Side-chain swaps in an antibody against a Parcubacteria deaminase domain protein

Our target is a CMP/dCMP-type deaminase domain-containing protein from the Parcubacteria group: MLNLIKEAQNIIEQHYVKGKHSVGAAIRTKSGKIYTGISINSQKVDLCSEWLAVGQALLAGDREIEMIVAVKRHEDGTFEIYPPCGLCRELYVTYCPEAQIILSEIKTSKAIDLLPSAWKKI

We start from this antibody Fv, with each chain numbered sequentially: VH: DVKLQESGGGLVQPGGSLKLSCAASGFNLNKHAMSWVRQTPEKRLEWVAYISSYAEGTYYPDTVKGRFTISRDNAKNTLYLQMNSLKEDTAMYYCARLPSLVTPLYDENVWGAGTTVTVSS VL: DIQMTQSPSSLSASLGGKVTITCKASQDILQALAWYQHKPGKGPRLLIHYASILQPGIPSRFSGSGSGRDYSFSISNLEPEDIATYYCLQFFNMWTFGGGTKLEIK

Predicted structure:
């Protein structure tokens, strides 16, 4: 199976714009399909790339997400795995709690373990 | 050609310390994650240290955490393993580029030939 | 921690034959598994990456397969140079080697 991290790197390398798009995400579903996203940074808000990737999978009706990674492309062209921010962790708890999240070069975690005691709607 | 050469092994008493070196040639050490792996007398392979391409990213298994420190000197293109409070650590020590989720490159599977550390009373 | 159970611990086979070695992970590792050959006096040599991807310069008689928790490695048309110890390595979360399989050719 292909390297999901390389897919995230490729998508942000293709779309990198300083100050606007610097993080790429890739998800793989149990169907074997890969969905990607990029961050959208604006004057007052930065939207995480993971939301776009999950959003595309949901739009395709492909809801069983198995693995997720996000990668920062730095100005110097180097890449860094980004752990999910708090908004992305809430996204995961709601939509893909059993997915495996790549946290760093050597660590993964199940998504539900990344936001303990999460608030829940009734 | 990519090459790794370990040195600094030897005989050491329990509770002692030893610092291993690994000289890299054919690539810039600072652009690649590096590992130390040991082979025990029982022929088991154990990962013992990892340093990312970023300065703050070092990782260790619980068996050596707090006793071993991986570091590198980018100017000398050399990787180090400082080993303290030695006890059941007799093994052949290798420096290596291991496969990982981050850099699954075919061409970067290099290991040194190893250096022996013997901890004896 | 991910445990790797490698079987068998030793094998004896004839030249020209075929052997199969297995590794079982304690959890799904999504094919993040490598196979190594180790000969005395040398560092281990990577044969198979991501469970099934043959490394450059490695003969096609080496192969790997598997998914989930269960992985297999095979050598066909055994040659004398294949005498070695073989290890699997999971790299999904940190690193864990299998216990090794010593291959002898009779």
């Amino acid at each position: 199976m292909l390297n999901l991290i390389k897919e995230a790197q490729n998508i942000i390398e293709q779309h990198y714009v300083k100050g606007k798009h610097s993080v790429g995400a890739a998800i793989r579903t149990k169907s074997g399909k890969i969905y990607t996203g990029i961050s959208i940074n604006s004057q007052k808000v930065d939207l995480c790339s993971e939301w776009l990737a999950v959003g595309q999978a949901l739009l395709a009706g492909d809801r069983e997400i198995e693995m997720i990674v996000a990668v920062k492309r730095h100005e110097d062209g180097t890449f860094e795995i980004y752990p999910p921010c708090g908004l992305c962790r809430e996204l995961y708890v709601t939509y893909c709690p059993e997915a495996q999240i790549i946290l760093s070069e050597i660590k993964t975690s199940k998504a539900i373990d990344l936001l303990p005691s999460a608030w829940k709607k009734i | 050609d990519v090459k790794l050469q370990e040195s600094g092994g030897g005989l050491v008493q329990p509770g002692g310390s030893l610092k291993l070196s690994c000289a890299a040639s054919g690539f810039n050490l600072n652009k690649h994650a590096m590992s130390w792996v040991r082979q025990t007398p029982e022929k088991r392979l154990e990962w013992v240290a990892y340093i990312s391409s970023y300065a703050e990213g070092t990782y260790y298994p619980d068996t050596v955490k707090g006793r071993f420190t991986i570091s590198r000197d980018n100017a000398k293109n050399t990787l180090y393993l400082q080993m303290n409070s030695l006890k059941e650590d007799t093994a052949m020590y290798y420096c290596a580029r291991l496969p990982s989720l981050v850099t699954p490159l075919y061409d970067e599977n290099v290991w040194g030939a190893g250096t022996t550390v013997t901890v004896s009373s | 921690d991910i445990q790797m159970t490698q079987s068998p611990s030793s094998l004896s086979a004839s030249l020209g034959g075929k052997v199969t070695i297995t590794c079982k992970a304690s959890q799904d590792i999504l094919q993040a598994l490598a196979w190594y050959q180790h000969k005395p006096g040398k560092g281990p040599r990577l044969l198979i990456h991501y469970a099934s991807i043959l490394q450059p310069g490695i003969p096609s008689r080496f192969s790997g397969s598997g998914s989930g928790r269960d992985y297999s490695f095979s050598i066909s048309n055994l040659e004398p140079e294949d005498i070695a110890t073989y290890y699997c390595l999971q790299f999904f979360n940190m690193w864990t080697f299998g216990g090794g399989t010593k291959l002898e050719i009779k």

The structures I describe are computed, so every effect on binding is a prediction rather than a measurement.

Incorporating heavy-chain A33P is predicted to leave affinity about the same. Alanine and proline both only graze the target's Glu105, so there seems little to gain here. The starting design remains the running best.

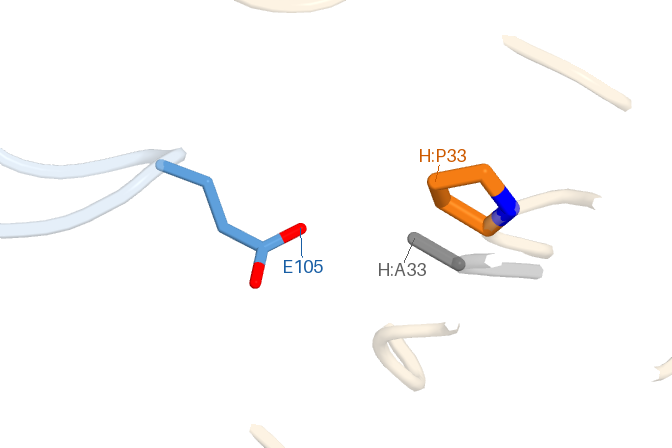
Heavy-chain A33P beside target Glu105, with the old side chain gray, the new one orange and the target blue. Dashes in these pictures mark polar contacts in a single prediction; the discussion ignores those that don't recur across predictions.

With light-chain L30P and F92Y, the modelled binder appears to hold the target about as tightly, and we keep neither. The pose shifts, and Tyr92 hydrogen-bonds to target Gln100, but both positions lose their packing against target Met67. Gain and loss may cancel.

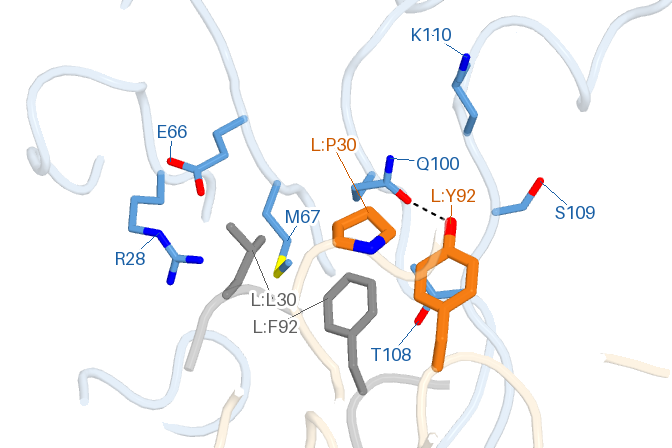
Light-chain F92Y and L30P with target Met67, Gln100 and Thr108.

If I had to sum up the prediction for heavy-chain A55R in a word, it'd be better. Alanine makes no lasting contact, whereas arginine reaches the target to hydrogen-bond with His74 and Thr78 and form a salt bridge with Glu80. A long, positive side chain seems to suit this acidic spot. This design becomes the running best.

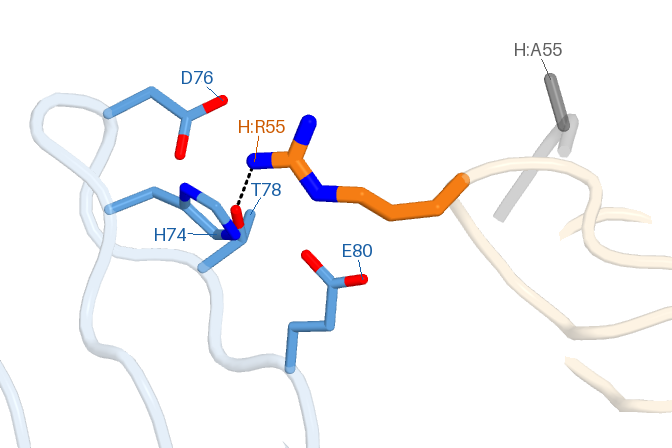
Heavy-chain A55R with target His74, Asp76, Thr78 and Glu80, the old binder laid onto the new pose.

Incorporating heavy-chain R55Q and Y59N with light-chain F92D is expected to reduce affinity sharply. This design cannot be placed reliably on the target, so I can only say what is at risk: the salt bridge to target Glu80, and aromatic packing on target Ile106, Met67, Gln100 and Thr108.

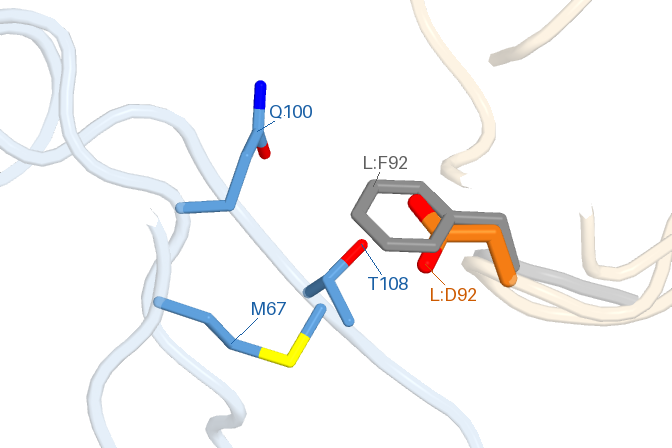
Light-chain F92D, laid onto the earlier pose, with target Met67, Gln100 and Thr108.

With heavy-chain Y59R alone, the binder is predicted to bind far less tightly. Arginine rests against target Ile106 just as tyrosine does, while the light chain loses contacts with target Glu66 and Lys107. Perhaps charge is unwelcome here, but the contacts don't explain so large a drop.

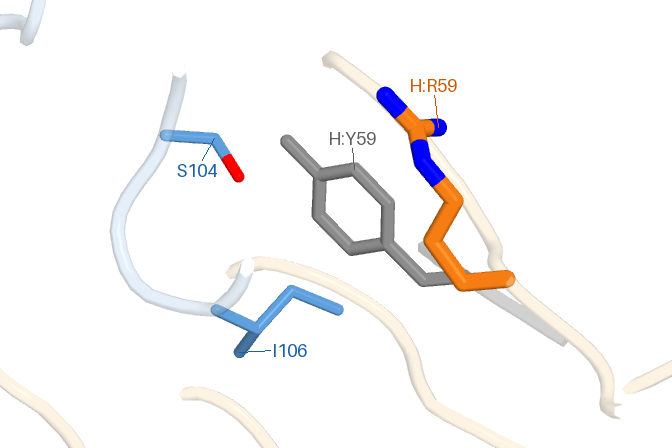
Heavy-chain Y59R with target Ser104 and Ile106.

My summary of the prediction for heavy-chain R55A plus light-chain N93G is much worse. No trustworthy pose emerges. Alanine gives up the salt bridge to target Glu80, and glycine removes the side chain that hydrogen-bonds to the backbone of target Thr108. Both losses could contribute.

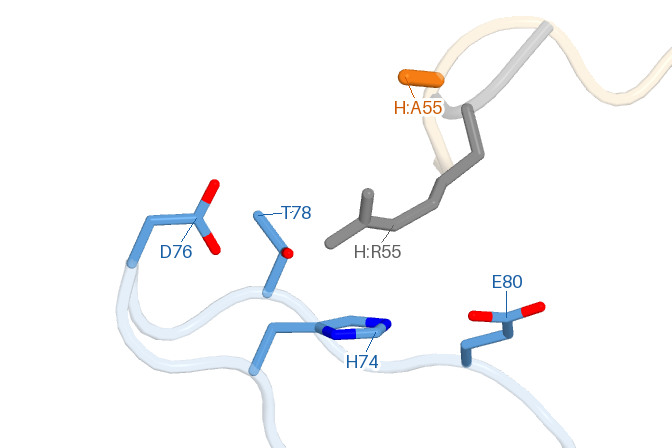
Heavy-chain R55A with target His74, Asp76, Thr78 and Glu80.

Incorporating light-chain L30Y and M94L is predicted to boost affinity greatly. Tyr30 keeps leucine's contacts with target Glu66 and Met67 and extends to Gln100. Leu94 retains the backbone hydrogen bond to target Ile106 and now packs against that residue too. Heavy-chain Leu101 also gains a backbone hydrogen bond to target Glu105, though some other heavy-chain contacts disappear. A snugger fit is plausible, but I can't divide the credit. Both swaps join the running best.

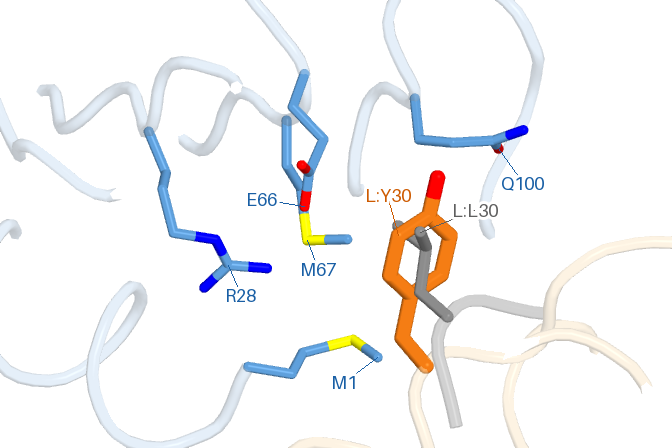
Light-chain L30Y with target Glu66, Met67 and Gln100.

With heavy-chain L101P and light-chain W95V, modelled binding appears about as tight, and neither is kept. Proline has no backbone NH to donate, and the bond to target Glu105 goes, but in a shifted pose it meets target Ile5, Lys6 and Ile81, which may compensate. Light-chain Val95 still touches target Ile106.

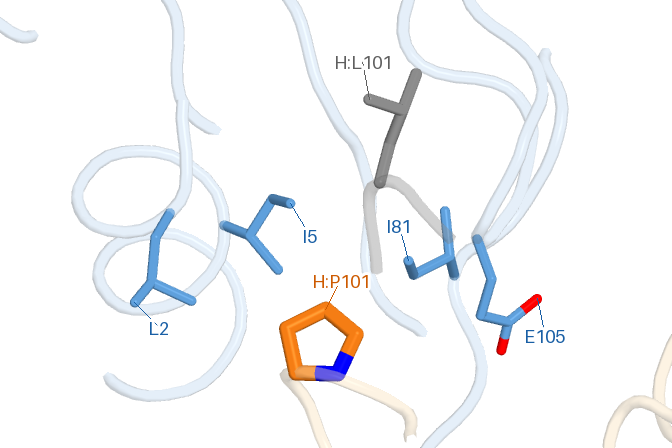
Heavy-chain L101P with target Ile5, Ile81 and Glu105, the old binder laid onto the new pose.

In a word, the forecast for heavy-chain R55L and V102L with light-chain F92W is worse. Trp92 adds contact with target Ile102, and Leu102 moves from target Ile5 and Glu105 to Phe79, Glu80 and Ile81. Leu55, however, loses the salt bridge to target Glu80. I suspect that loss, although this design doesn't isolate it.

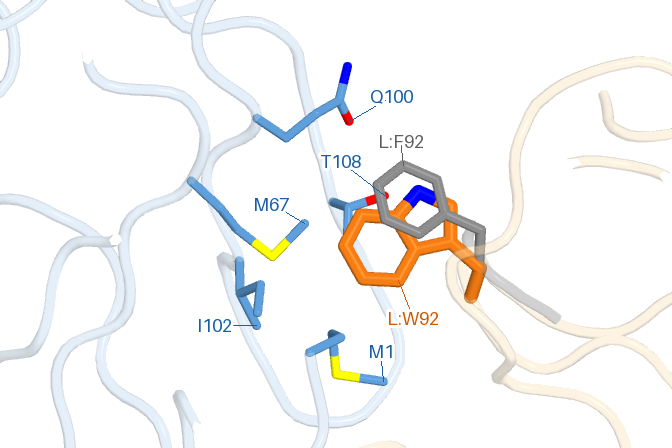
Light-chain F92W with target Met67, Gln100, Ile102 and Thr108.

Incorporating heavy-chain S100V with light-chain A32D and L94I is expected to cut affinity severely. Val100, like serine, hardly meets the target, and Asp32 picks up target Met1. Ile94 keeps its backbone bond but stops packing against target Ile106 and Lys107, and the pose shifts. Isoleucine branches closer to the backbone than leucine and may fit less well, though any of these swaps could be responsible.

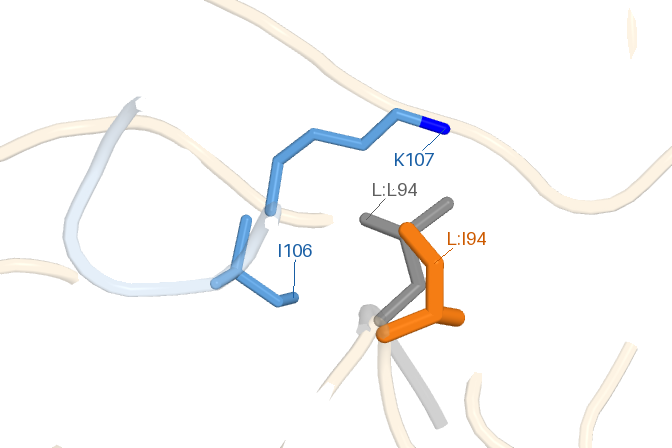
Light-chain L94I with target Ile106 and Lys107.

With heavy-chain Y54R, S100N and L101K, the binder is predicted to grip more tightly. Where Tyr54 has no stable contact, Arg54 forms a salt bridge to target Glu80 and a hydrogen bond to target Thr78. Asn100 hydrogen-bonds to target Glu105, which serine only brushes. Lys101 keeps leucine's contacts and adds hydrogen bonds to the target's Thr108 and Ile106 backbone. These donors seem well matched to an oxygen-rich surface, and all three enter the running best together.

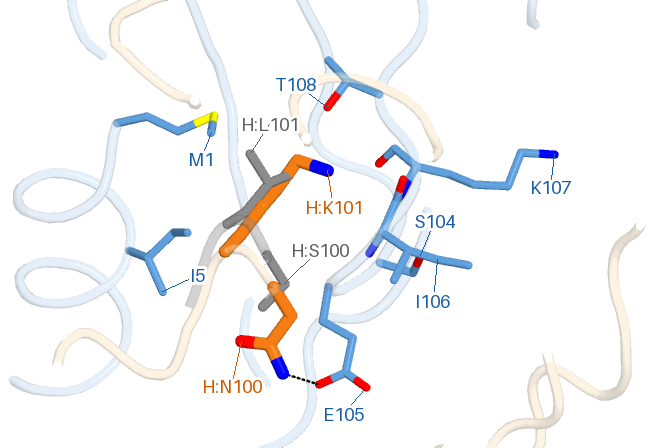
Heavy-chain L101K and S100N with target Met1, Glu105, Ile106 and Thr108.

I'd sum up heavy-chain Y59R with light-chain Y50D and L94T as far worse for computed binding. Arg59 puts positive charge close to target Lys107, Asp50 gives up tyrosine's contacts with target Met1 and Leu2, and Thr94 retains only its backbone bond. Repulsion and lost hydrophobic packing may add up.

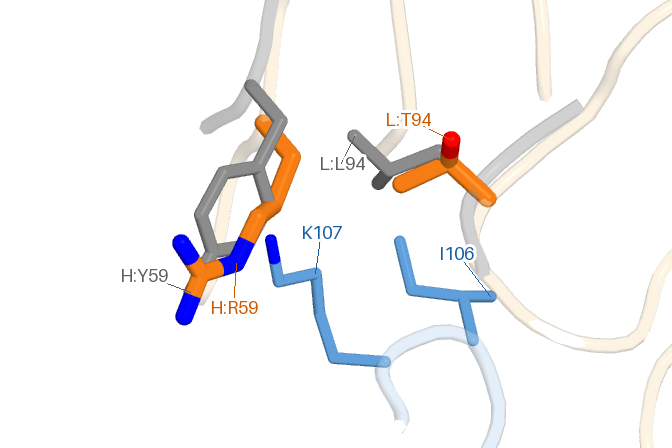
Heavy-chain Y59R and light-chain L94T with target Ile106 and Lys107.

Incorporating heavy-chain Y59L is predicted to make little difference to affinity, so tyrosine stays. Leucine loses target Ile106 but still lies against Lys107. Since the ring seems dispensable, arginine's trouble here probably comes from its own charge or shape.

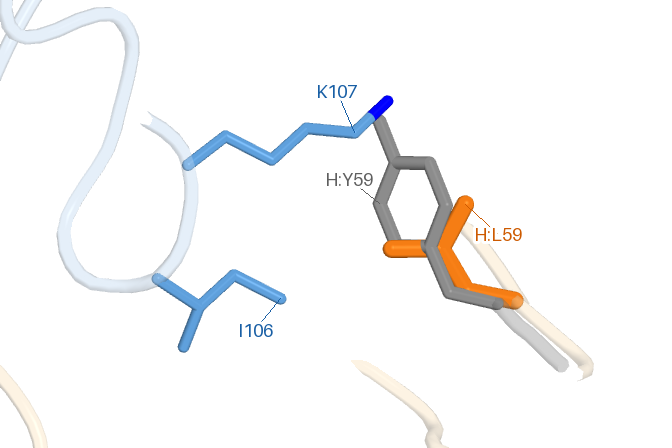
Heavy-chain Y59L with target Ile106 and Lys107.

With heavy-chain R55N and K101Q plus light-chain Y50D, the modelled binder appears to bind less tightly. Gln101 reproduces lysine's hydrogen bonds, so my suspicion falls on the others: Asn55 cannot form the salt bridge to target Glu80, and Asp50 again lets go of target Met1 and Leu2.

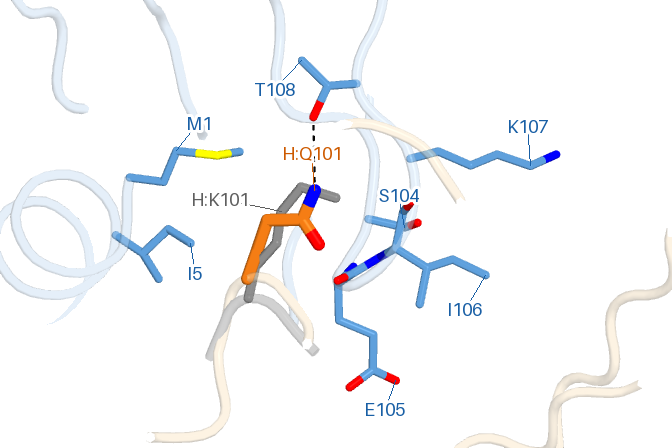
Heavy-chain K101Q with target Met1, Glu105, Ile106 and Thr108.

For heavy-chain K101G and V102L, the short version of the prediction is much worse. Gly101 keeps the backbone bond to target Glu105 but loses everything the lysine side chain supplies, and it may loosen the loop. Leu102 trades target Ile5 and Glu105 for Glu80, so it may share the blame.

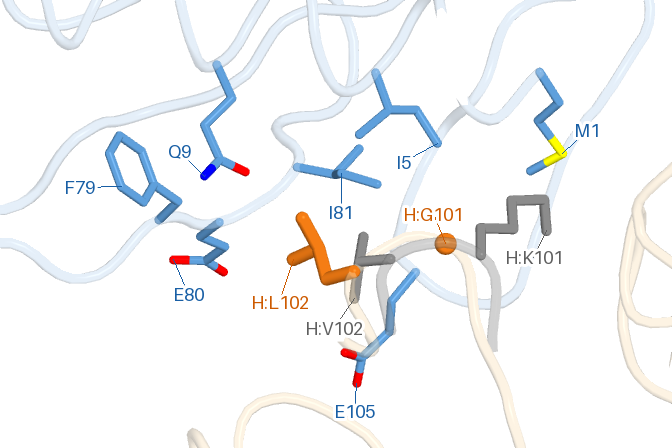
Heavy-chain K101G and V102L with target Ile5, Glu80, Ile81 and Glu105.

Incorporating heavy-chain P104Y is expected to leave affinity roughly unchanged. Proline only skims target Leu2, while tyrosine lies against both Leu2 and Lys6. The contacts don't explain why that brings no benefit, and the swap isn't kept.

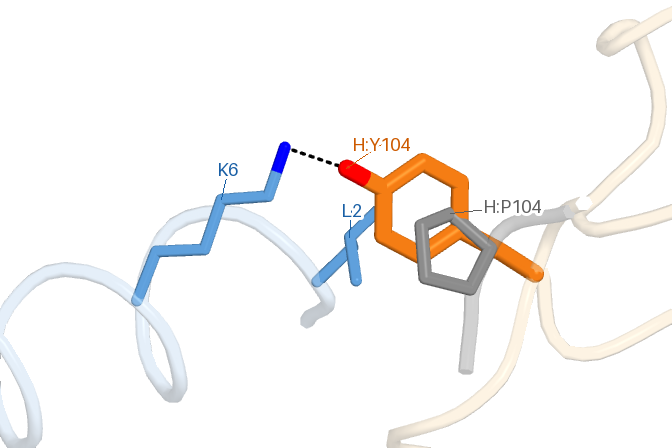
Heavy-chain P104Y with target Leu2 and Lys6.

The best design overall carries heavy-chain Y54R, A55R, S100N and L101K with light-chain L30Y and M94L. Its interface is modelled with confidence, and it is predicted to bind far better than the start: VH: DVKLQESGGGLVQPGGSLKLSCAASGFNLNKHAMSWVRQTPEKRLEWVAYISSRREGTYYPDTVKGRFTISRDNAKNTLYLQMNSLKEDTAMYYCARLPNKVTPLYDENVWGAGTTVTVSS VL: DIQMTQSPSSLSASLGGKVTITCKASQDIYQALAWYQHKPGKGPRLLIHYASILQPGIPSRFSGSGSGRDYSFSISNLEPEDIATYYCLQFFNLWTFGGGTKLEIK

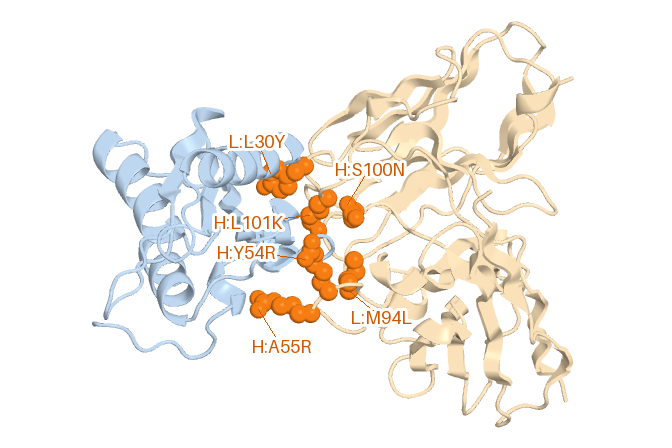
The final complex, with the target pale blue, the binder pale orange and the side chains that differ from the start as orange spheres.

So what does this target want? The predictions favor long, positive side chains facing its Glu80, most clearly arginine at heavy-chain 55, joined by another at 54. Along the target's stretch from Glu105 to Thr108, they favor hydrogen-bond donors such as heavy-chain Asn100 and Lys101, with light-chain Asn93 bonding to the target's backbone. Around these they favor uncharged packing: aromatic rings at light-chain 30 and 92 against target Met67 and Gln100, light-chain Tyr50 against target Met1 and Leu2, and light-chain Leu94 against target Ile106 and Lys107. Heavy-chain 59 can be tyrosine or leucine.

The predictions argue against arginine at heavy-chain 59 and against surrendering the salt bridge at heavy-chain 55. More tentatively, because these swaps only come in combinations, they disfavor aspartate in place of the light-chain aromatics, isoleucine or threonine at light-chain 94, leucine at heavy-chain 102, and glycine where a side chain supplies hydrogen bonds.